# Editing an antibody Fv against Brugia malayi translationally-controlled tumor protein homolog

Target sequence: MLIFKDAFTDDELASDSFPMKLVDGLIWEFKGRQVVRREGEIQLAGANPSAEGEDGDEGSEECVERGIDFVLNHRLQEMNCYEDLVTFKSYCKSFMKKVVELMQKNGKSEAEISEFKRKIPAWVVSLLSKDRFKQLQFFIGERMAEGQGEGQVAVVEYRDEEDGEVPYLMLVKEALIEEKQ

Starting Fv, with the heavy and light chains each numbered sequentially: VH: DVQLQESGPSLVKPSQTLSLTCSVTGDLDGRDRFSWIRKFPGNRLEYMGYVNGRKTTVYNPSLKSRISITRDTSKNQYYLDLNSVTTEDTATYYCANPPSDYWGQGTLVTVSA VL: DIVLTQSPATLSVTPGNSVSLSCRASQSIGEFVHWYQQKSHESPRLLIKFGSELLSGIPSRFSGSGSGTDFTLSINSVETEDFGMYFCQQIYSALYTFGGGTKLEIK

A model of the two together, with the target as the first chain:
Amino acid sequence: MLIFKDAFTDDELASDSFPMKLVDGLIWEFKGRQVVRREGEIQLAGANPSAEGEDGDEGSEECVERGIDFVLNHRLQEMNCYEDLVTFKSYCKSFMKKVVELMQKNGKSEAEISEFKRKIPAWVVSLLSKDRFKQLQFFIGERMAEGQGEGQVAVVEYRDEEDGEVPYLMLVKEALIEEKQ
Amino acid sequence: DVQLQESGPSLVKPSQTLSLTCSVTGDLDGRDRFSWIRKFPGNRLEYMGYVNGRKTTVYNPSLKSRISITRDTSKNQYYLDLNSVTTEDTATYYCANPPSDYWGQGTLVTVSA
Amino acid sequence: DIVLTQSPATLSVTPGNSVSLSCRASQSIGEFVHWYQQKSHESPRLLIKFGSELLSGIPSRFSGSGSGTDFTLSINSVETEDFGMYFCQQIYSALYTFGGGTKLEIK
């Protein structure tokens, strides 16, 4: 199993146990789904397909965790502060600098670094469109959430697919370390 | 304009489940955090947790074995269930939707034999 | 968990004087602090976002400063309507937490 760790905080952020693809050589995308978890067991939210995302009276249900499978599995922490556009832009600026410095430290070629510098601002700008940005969710690793360094902010976007809305986790590849386990 | 209003019992016996409803008037987007916050008699605030528009939940670790926050979009309501209450759960309970500055009026719940 | 420690617990002031309220975080949280005012029999009211951003409609005598672990809410020339409870809240982690509060009361 391949684990994707935050290069700055060493947090486990994702794994290849989720369907994944590399977009533009830049962004790893991981496909998730909404689940209900009880005491270390994960079940699909709305195990009846017609009930996924359904409205109902759930006020008497047991104490269970509800969320996205990759968020629960990797203990990702939602960060509401990045929903503020100014805050997110400031983060992106600092983060891009850190990633370039990391690529230099790791001996990446000038061509690789130049390609990253060209592509990453365009991807960030694509997230900032009014309608898209409003729908994004932001997560960080558990060590980062506990103040043990500053790493990347994982971006989650729901996309419409044949069987409903599907959450996707987006991580910048150059800020990840792949670890075989 | 968004308004939030708590409803439910004002008195609950120890070991029972405290169940509250927040009724929402107005339109909240899917980014909102349908939250419960409580104020103890000593004026200390505690953020209990939220459910978001995608039914993802986040709970205060001190409550995670006892708390459930759910919503019914069709009724424009969301709910708090707090199991196995004790007298230390006596507080004023607020529904709120941070980072928006929308708060209910609060409802005092007393846990007493 | 991020713990916010507010001091003092109670602050007595004569109207017209200035005060500073302290909030200290158990870890660095950047500028991710909100400040609330709560008067008797009212719900909390947001005053300051992100450590220093004053909300529209809030009097300019309120200001916020600090970053990292130490945050300050300042009230220049306290007025009689300013008495009540003040809370800091961290918004850095997924679960928001509140400080213990500072009661601002008339001397």

Nothing here has been tested at the bench: all structures and effects on binding are a model's predictions.

## 1. Heavy R31Y

Is the heavy R31Y design predicted to bind better than the starting Fv, worse, or the same?

Worse, so the starting Fv remains the running best. Heavy Arg31, in CDR-H1, packs against target Glu83 and Lys134 and hydrogen bonds to the backbone of Glu83, Phe133, Lys134 and Leu136. Tyrosine holds no lasting contact there, and new light chain packing on target Cys81 and Tyr82 does not compensate. The site probably needs arginine's ability to donate hydrogen bonds to several backbone carbonyls at once.

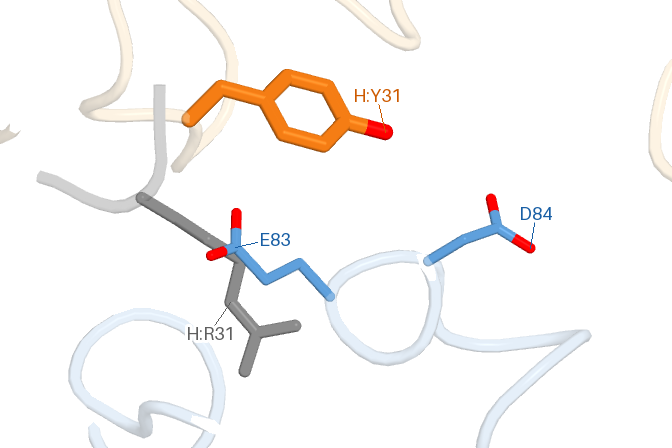
Heavy R31Y near target Glu83 and Asp84, with the old binder laid onto the new pose, the old side chain gray, the new one orange and target residues blue. Dashes in these pictures mark polar contacts in a single prediction; some don't hold up in repeat predictions, and the text doesn't count them.

## 2. Heavy Y50W

Suppose heavy Y50W is introduced in CDR-H2. Is binding predicted to drop?

No, it is predicted to stay about level, and the edit is not kept. Heavy Tyr50 hydrogen bonds to Glu78 in a target loop, whereas tryptophan only grazes that residue. Heavy Arg33 also stops packing against target Asn80. Neither contact seems essential in this setting.

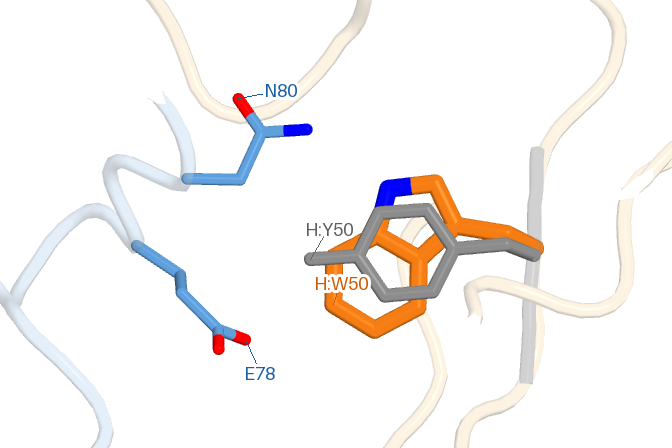
Heavy Y50W beside target Glu78 and Asn80.

## 3. Heavy R54K

Can heavy R54K, in CDR-H2, be regarded as beneficial for engaging the target?

No, it is predicted to make little difference, so the running best stands. Like heavy Arg54, lysine packs against target Tyr158, forms a salt bridge with Glu165 and hydrogen bonds through its backbone to Gln34. One long, positive side chain apparently substitutes for another on these target strands, although heavy Arg31 loses its bond to the target Glu83 backbone.

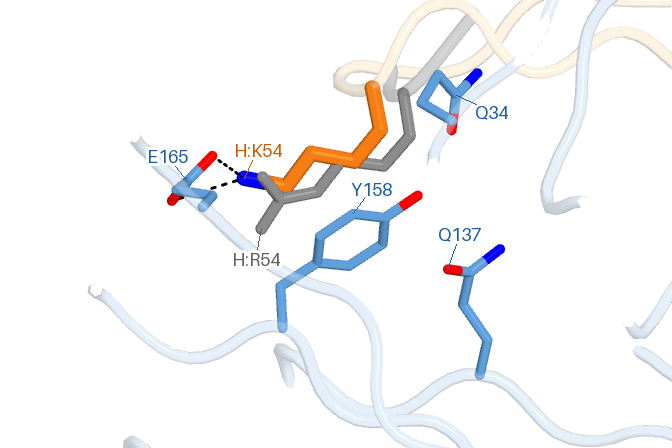
Heavy R54K with target Gln34, Gln137, Tyr158 and Glu165.

## 4. Heavy Y50V

How does heavy Y50V compare with the running best in predicted binding?

It is about the same, and is set aside. Valine is short and has no hydroxyl, so the hydrogen bond from heavy Tyr50 to target Glu78 disappears with no steady contact in its place. This suggests that the bond adds little, perhaps because heavy Arg33 already pairs with that glutamate.

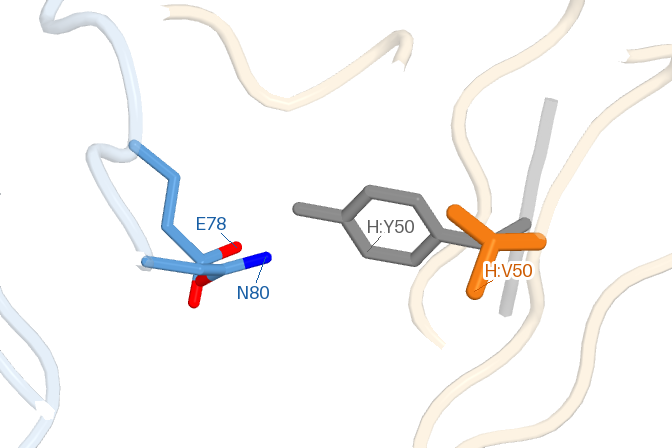
Heavy Y50V near target Glu78 and Asn80.

## 5. Heavy Y50R

If heavy Y50R is made, is binding expected to fall?

No, it is expected to hold roughly steady, and heavy Tyr50 stays. Arginine replaces the hydrogen bond to target Glu78 with a salt bridge. Opposite charges look attractive, but the cost of stripping water from them can cancel the gain, which may be happening here.

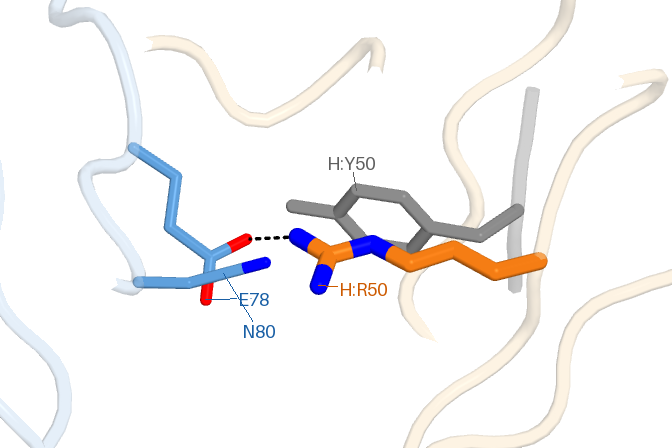
Heavy Y50R alongside target Glu78 and Asn80.

## 6. Light Y92S

Does light Y92S, in CDR-L3, count as helpful for binding?

No, it is predicted to be detrimental and is not adopted. Light Tyr92 lies against target Met79 and Ala145 and hydrogen bonds to the backbone of Met144. Serine only brushes target Glu78 and Met79. It retains a hydroxyl, but probably lacks the reach and nonpolar surface to span the gap between the target's loop and the helix carrying Ala145.

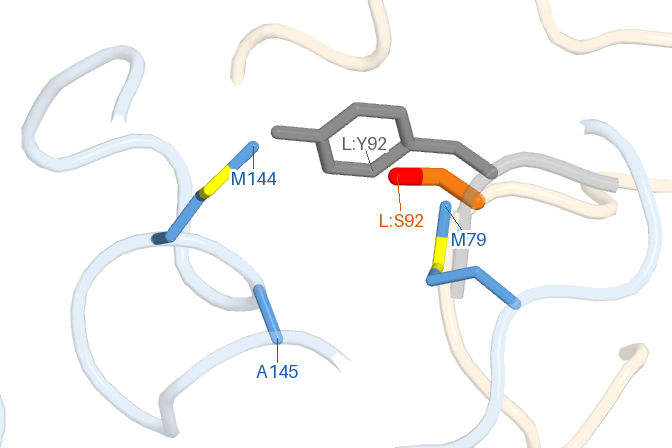
Light Y92S with target Met79, Met144 and Ala145.

## 7. Heavy R54H

Is heavy R54H better than the running best, worse, or the same for predicted binding?

Better, and it becomes the running best. Histidine preserves the backbone hydrogen bond from heavy position 54 to target Gln34 and the packing against Tyr158, while the salt bridge to Glu165 becomes a hydrogen bond. A compact ring may fit here more comfortably than flexible arginine or lysine, and a full positive charge seems unnecessary.

The contacts alone do not explain the gain. Heavy Arg33 actually loses its salt bridge to target Glu78 and its packing on Asn80, and heavy Arg31 loses its bond to the target Glu83 backbone.

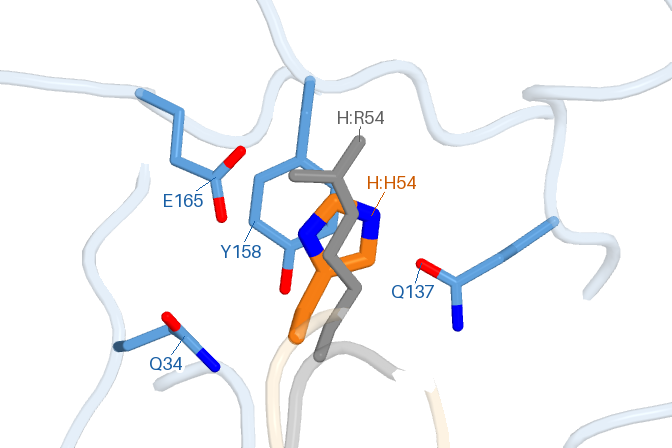
Heavy R54H among target Gln34, Gln137, Tyr158 and Glu165.

## 8. Heavy R33P

Assume heavy R33P is introduced in CDR-H1. Is binding predicted to weaken?

Yes, it is predicted to drop sharply, so the heavy R54H design remains the running best. Heavy Arg33 forms a salt bridge with Glu83 on a target helix, whereas proline makes only glancing contact with target Asn80.

The pose also shifts. Heavy Arg31 lets go of target Glu83 and the Phe133 backbone and meets Gln135 and Glu165 instead, while heavy Tyr50 now packs against target Glu78. Losing the charge pair probably loosens an anchor, and proline's constrained backbone may add to the damage.

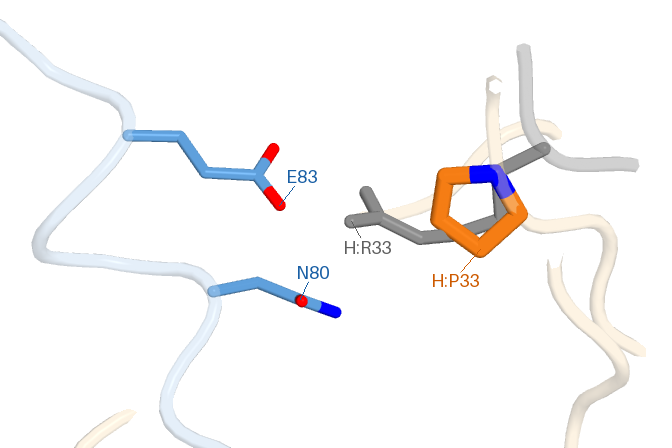
Heavy R33P near target Asn80 and Glu83.

## 9. Heavy R33E

Can heavy R33E be considered an aid to binding?

No, it is predicted to be harmful, and heavy Arg33 is retained. The salt bridge with target Glu83 gives way to a negative charge close to both Glu78 and Glu83, where repulsion is likely. Together with the proline result, this suggests that the acidic patch favors a positive partner at this position.

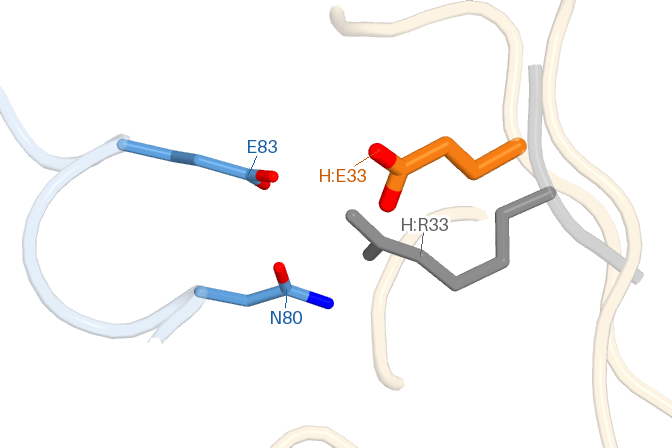
Heavy R33E beside target Asn80 and Glu83.

## 10. Light S93M

Where does light S93M, in CDR-L3, stand against the running best?

It is predicted to bind better, and is carried forward with heavy R54H. Light Ser93 already packs against target Met79, and methionine does too, plausibly covering it more fully with a longer, nonpolar side chain. Heavy Arg33 also regains its salt bridge with target Glu78. Either effect could contribute to the improvement.

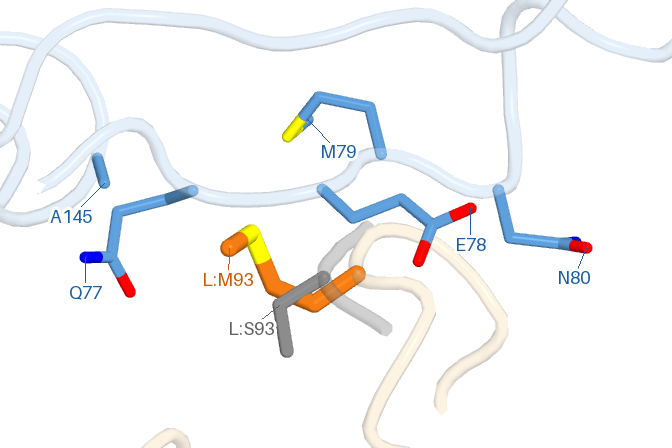
Light S93M with target Gln77, Glu78, Met79, Asn80 and Ala145.

## 11. Heavy Y50W

Suppose heavy Y50W is now added to heavy R54H + light S93M. Is binding predicted to drop?

Yes, it is predicted to drop, and the running best is unchanged. Tryptophan packs against target Glu78 in place of the hydrogen bond from heavy Tyr50. Elsewhere, heavy His54 gains packing on target Glu165, and the backbones of light Met93 and Ala94 gain hydrogen bonds to target Asn80.

These contacts do not account for the decline. The same edit is neutral in the starting Fv, so its effect appears to depend on the rest of the binder.

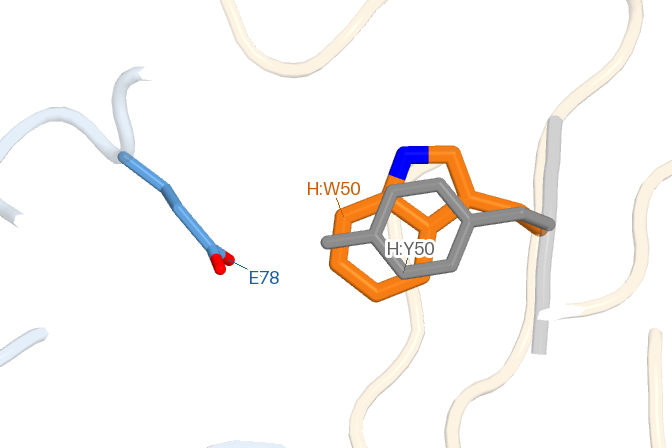
Heavy Y50W next to target Glu78.

## 12. Heavy T56Y

Is heavy T56Y, in CDR-H2, beneficial for engaging the target?

No, its predicted effect is negligible, and it is not kept. Heavy Thr56 hydrogen bonds to target Gln34 and packs against Gly67. Tyrosine gives up the bond but spreads over target Gly67, Ile68 and Phe139, while heavy Lys64 loses its packing on target Glu65. The added nonpolar contact may simply balance these losses.

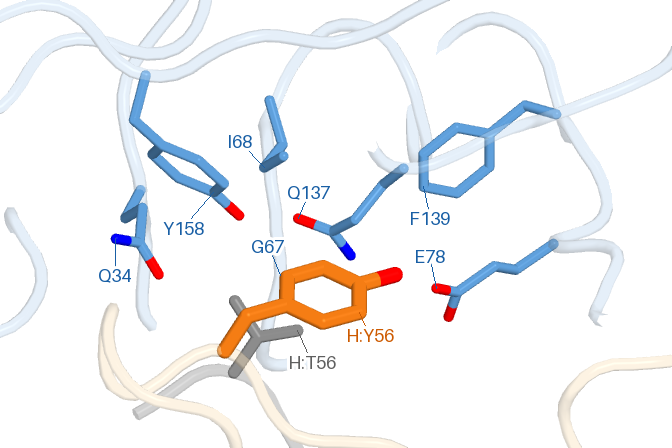
Heavy T56Y with target Gln34, Gly67, Ile68, Glu78, Gln137, Phe139 and Tyr158.

## 13. Heavy T56E

Is heavy T56E predicted to bind better than the running best, worse, or the same?

About the same, so heavy Thr56 stays. Glutamate trades the contacts with target Gln34 and Gly67 for packing on Ile68 and Tyr158 and hydrogen bonds to Gln137 and Tyr158. Light Met93 also picks up target Ile140. This part of the target seems to offer alternative partners to small, aromatic and acidic side chains without favoring any of them.

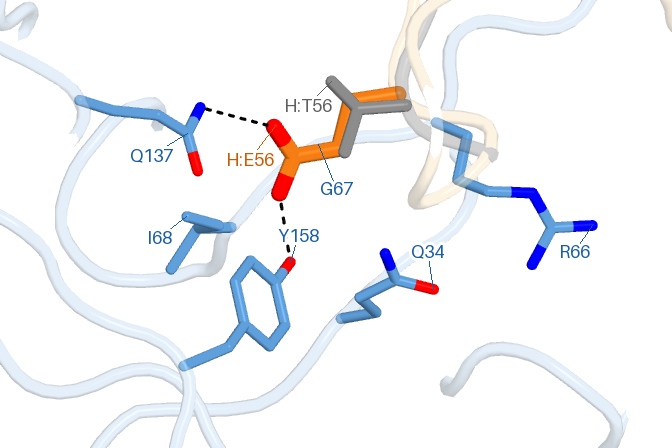
Heavy T56E among target Gln34, Arg66, Gly67, Ile68, Gln137 and Tyr158.

## 14. Light A94R

If light A94R is introduced in CDR-L3, is binding expected to decline?

Yes, a decline is expected, and the edit is dropped. Light Ala94 packs against target Glu78, and their backbones are hydrogen bonded. Arginine keeps that bond and adds one from its backbone to target Asn80, but it loses the packing and forms no salt bridge with Glu78. A small side chain probably sits more snugly where the two backbones run so close.

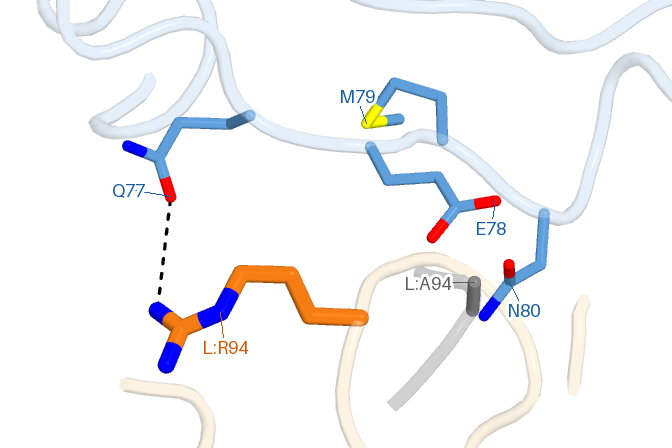
Light A94R along target Gln77, Glu78, Met79 and Asn80.

## 15. Light Y96F

Can light Y96F, in CDR-L3, be regarded as an advantage for binding?

No, it is predicted to be inconsequential, and light Tyr96 is retained. Tyrosine both packs against target Asn80 and hydrogen bonds to it, while phenylalanine keeps only the packing. The hydroxyl therefore seems dispensable when the ring remains.

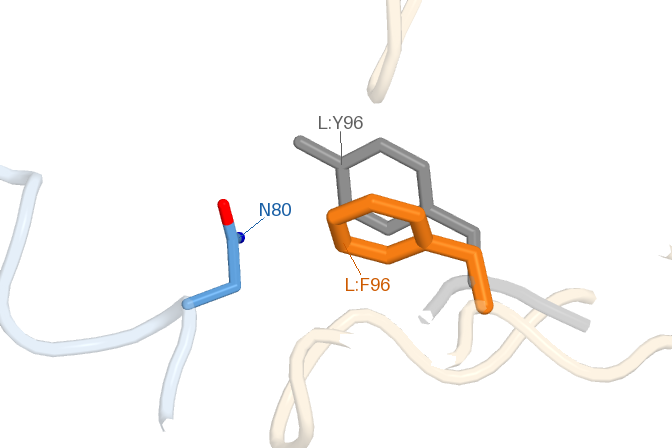
Light Y96F beside target Asn80.

## What does this target want from a binder?

The best design overall is heavy R54H + light S93M. It is predicted to bind far better than the starting Fv, and its interface is modelled with confidence.

Its sequence is: VH: DVQLQESGPSLVKPSQTLSLTCSVTGDLDGRDRFSWIRKFPGNRLEYMGYVNGHKTTVYNPSLKSRISITRDTSKNQYYLDLNSVTTEDTATYYCANPPSDYWGQGTLVTVSA VL: DIVLTQSPATLSVTPGNSVSLSCRASQSIGEFVHWYQQKSHESPRLLIKFGSELLSGIPSRFSGSGSGTDFTLSINSVETEDFGMYFCQQIYMALYTFGGGTKLEIK

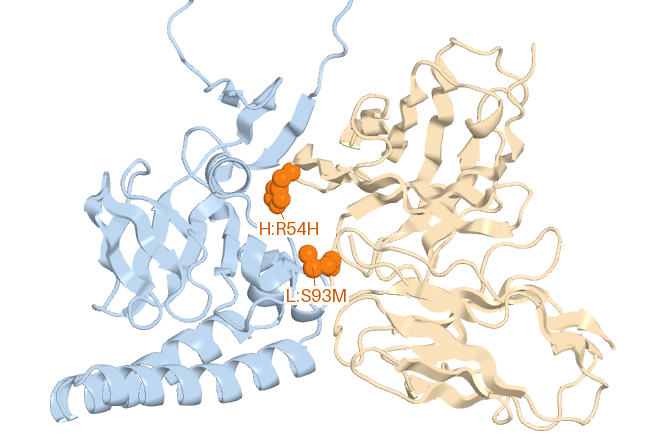
The whole final complex, with the target pale blue, the binder pale orange and side chains that differ from the start as orange spheres.

The predictions favor arginine at two CDR-H1 positions. Heavy Arg31 pairs with target Glu83 and bonds to the backbone of Phe133, Lys134 and Leu136, while heavy Arg33 bridges target Glu78 and Glu83.

Along the target loop from Glu78 to Asn80, they favor a CDR-L3 that combines backbone hydrogen bonds with well-sized side chains: a large aromatic at light 92, nonpolar methionine at light 93 and small alanine at light 94. Either tyrosine or phenylalanine serves at light 96.

Against target Tyr158 and Glu165, histidine at heavy 54 is preferred to arginine or lysine. Heavy 56 accepts varied chemistry, as does heavy 50 in the starting Fv, but no replacement tried at either position improves predicted binding.

The predictions argue against tyrosine at heavy 31, proline or a negative charge at heavy 33, serine at light 92, arginine at light 94, and tryptophan at heavy 50 once both retained edits are present. Although the target site is rich in glutamates, adding positive charge near Glu78 brings no predicted gain at either position tried.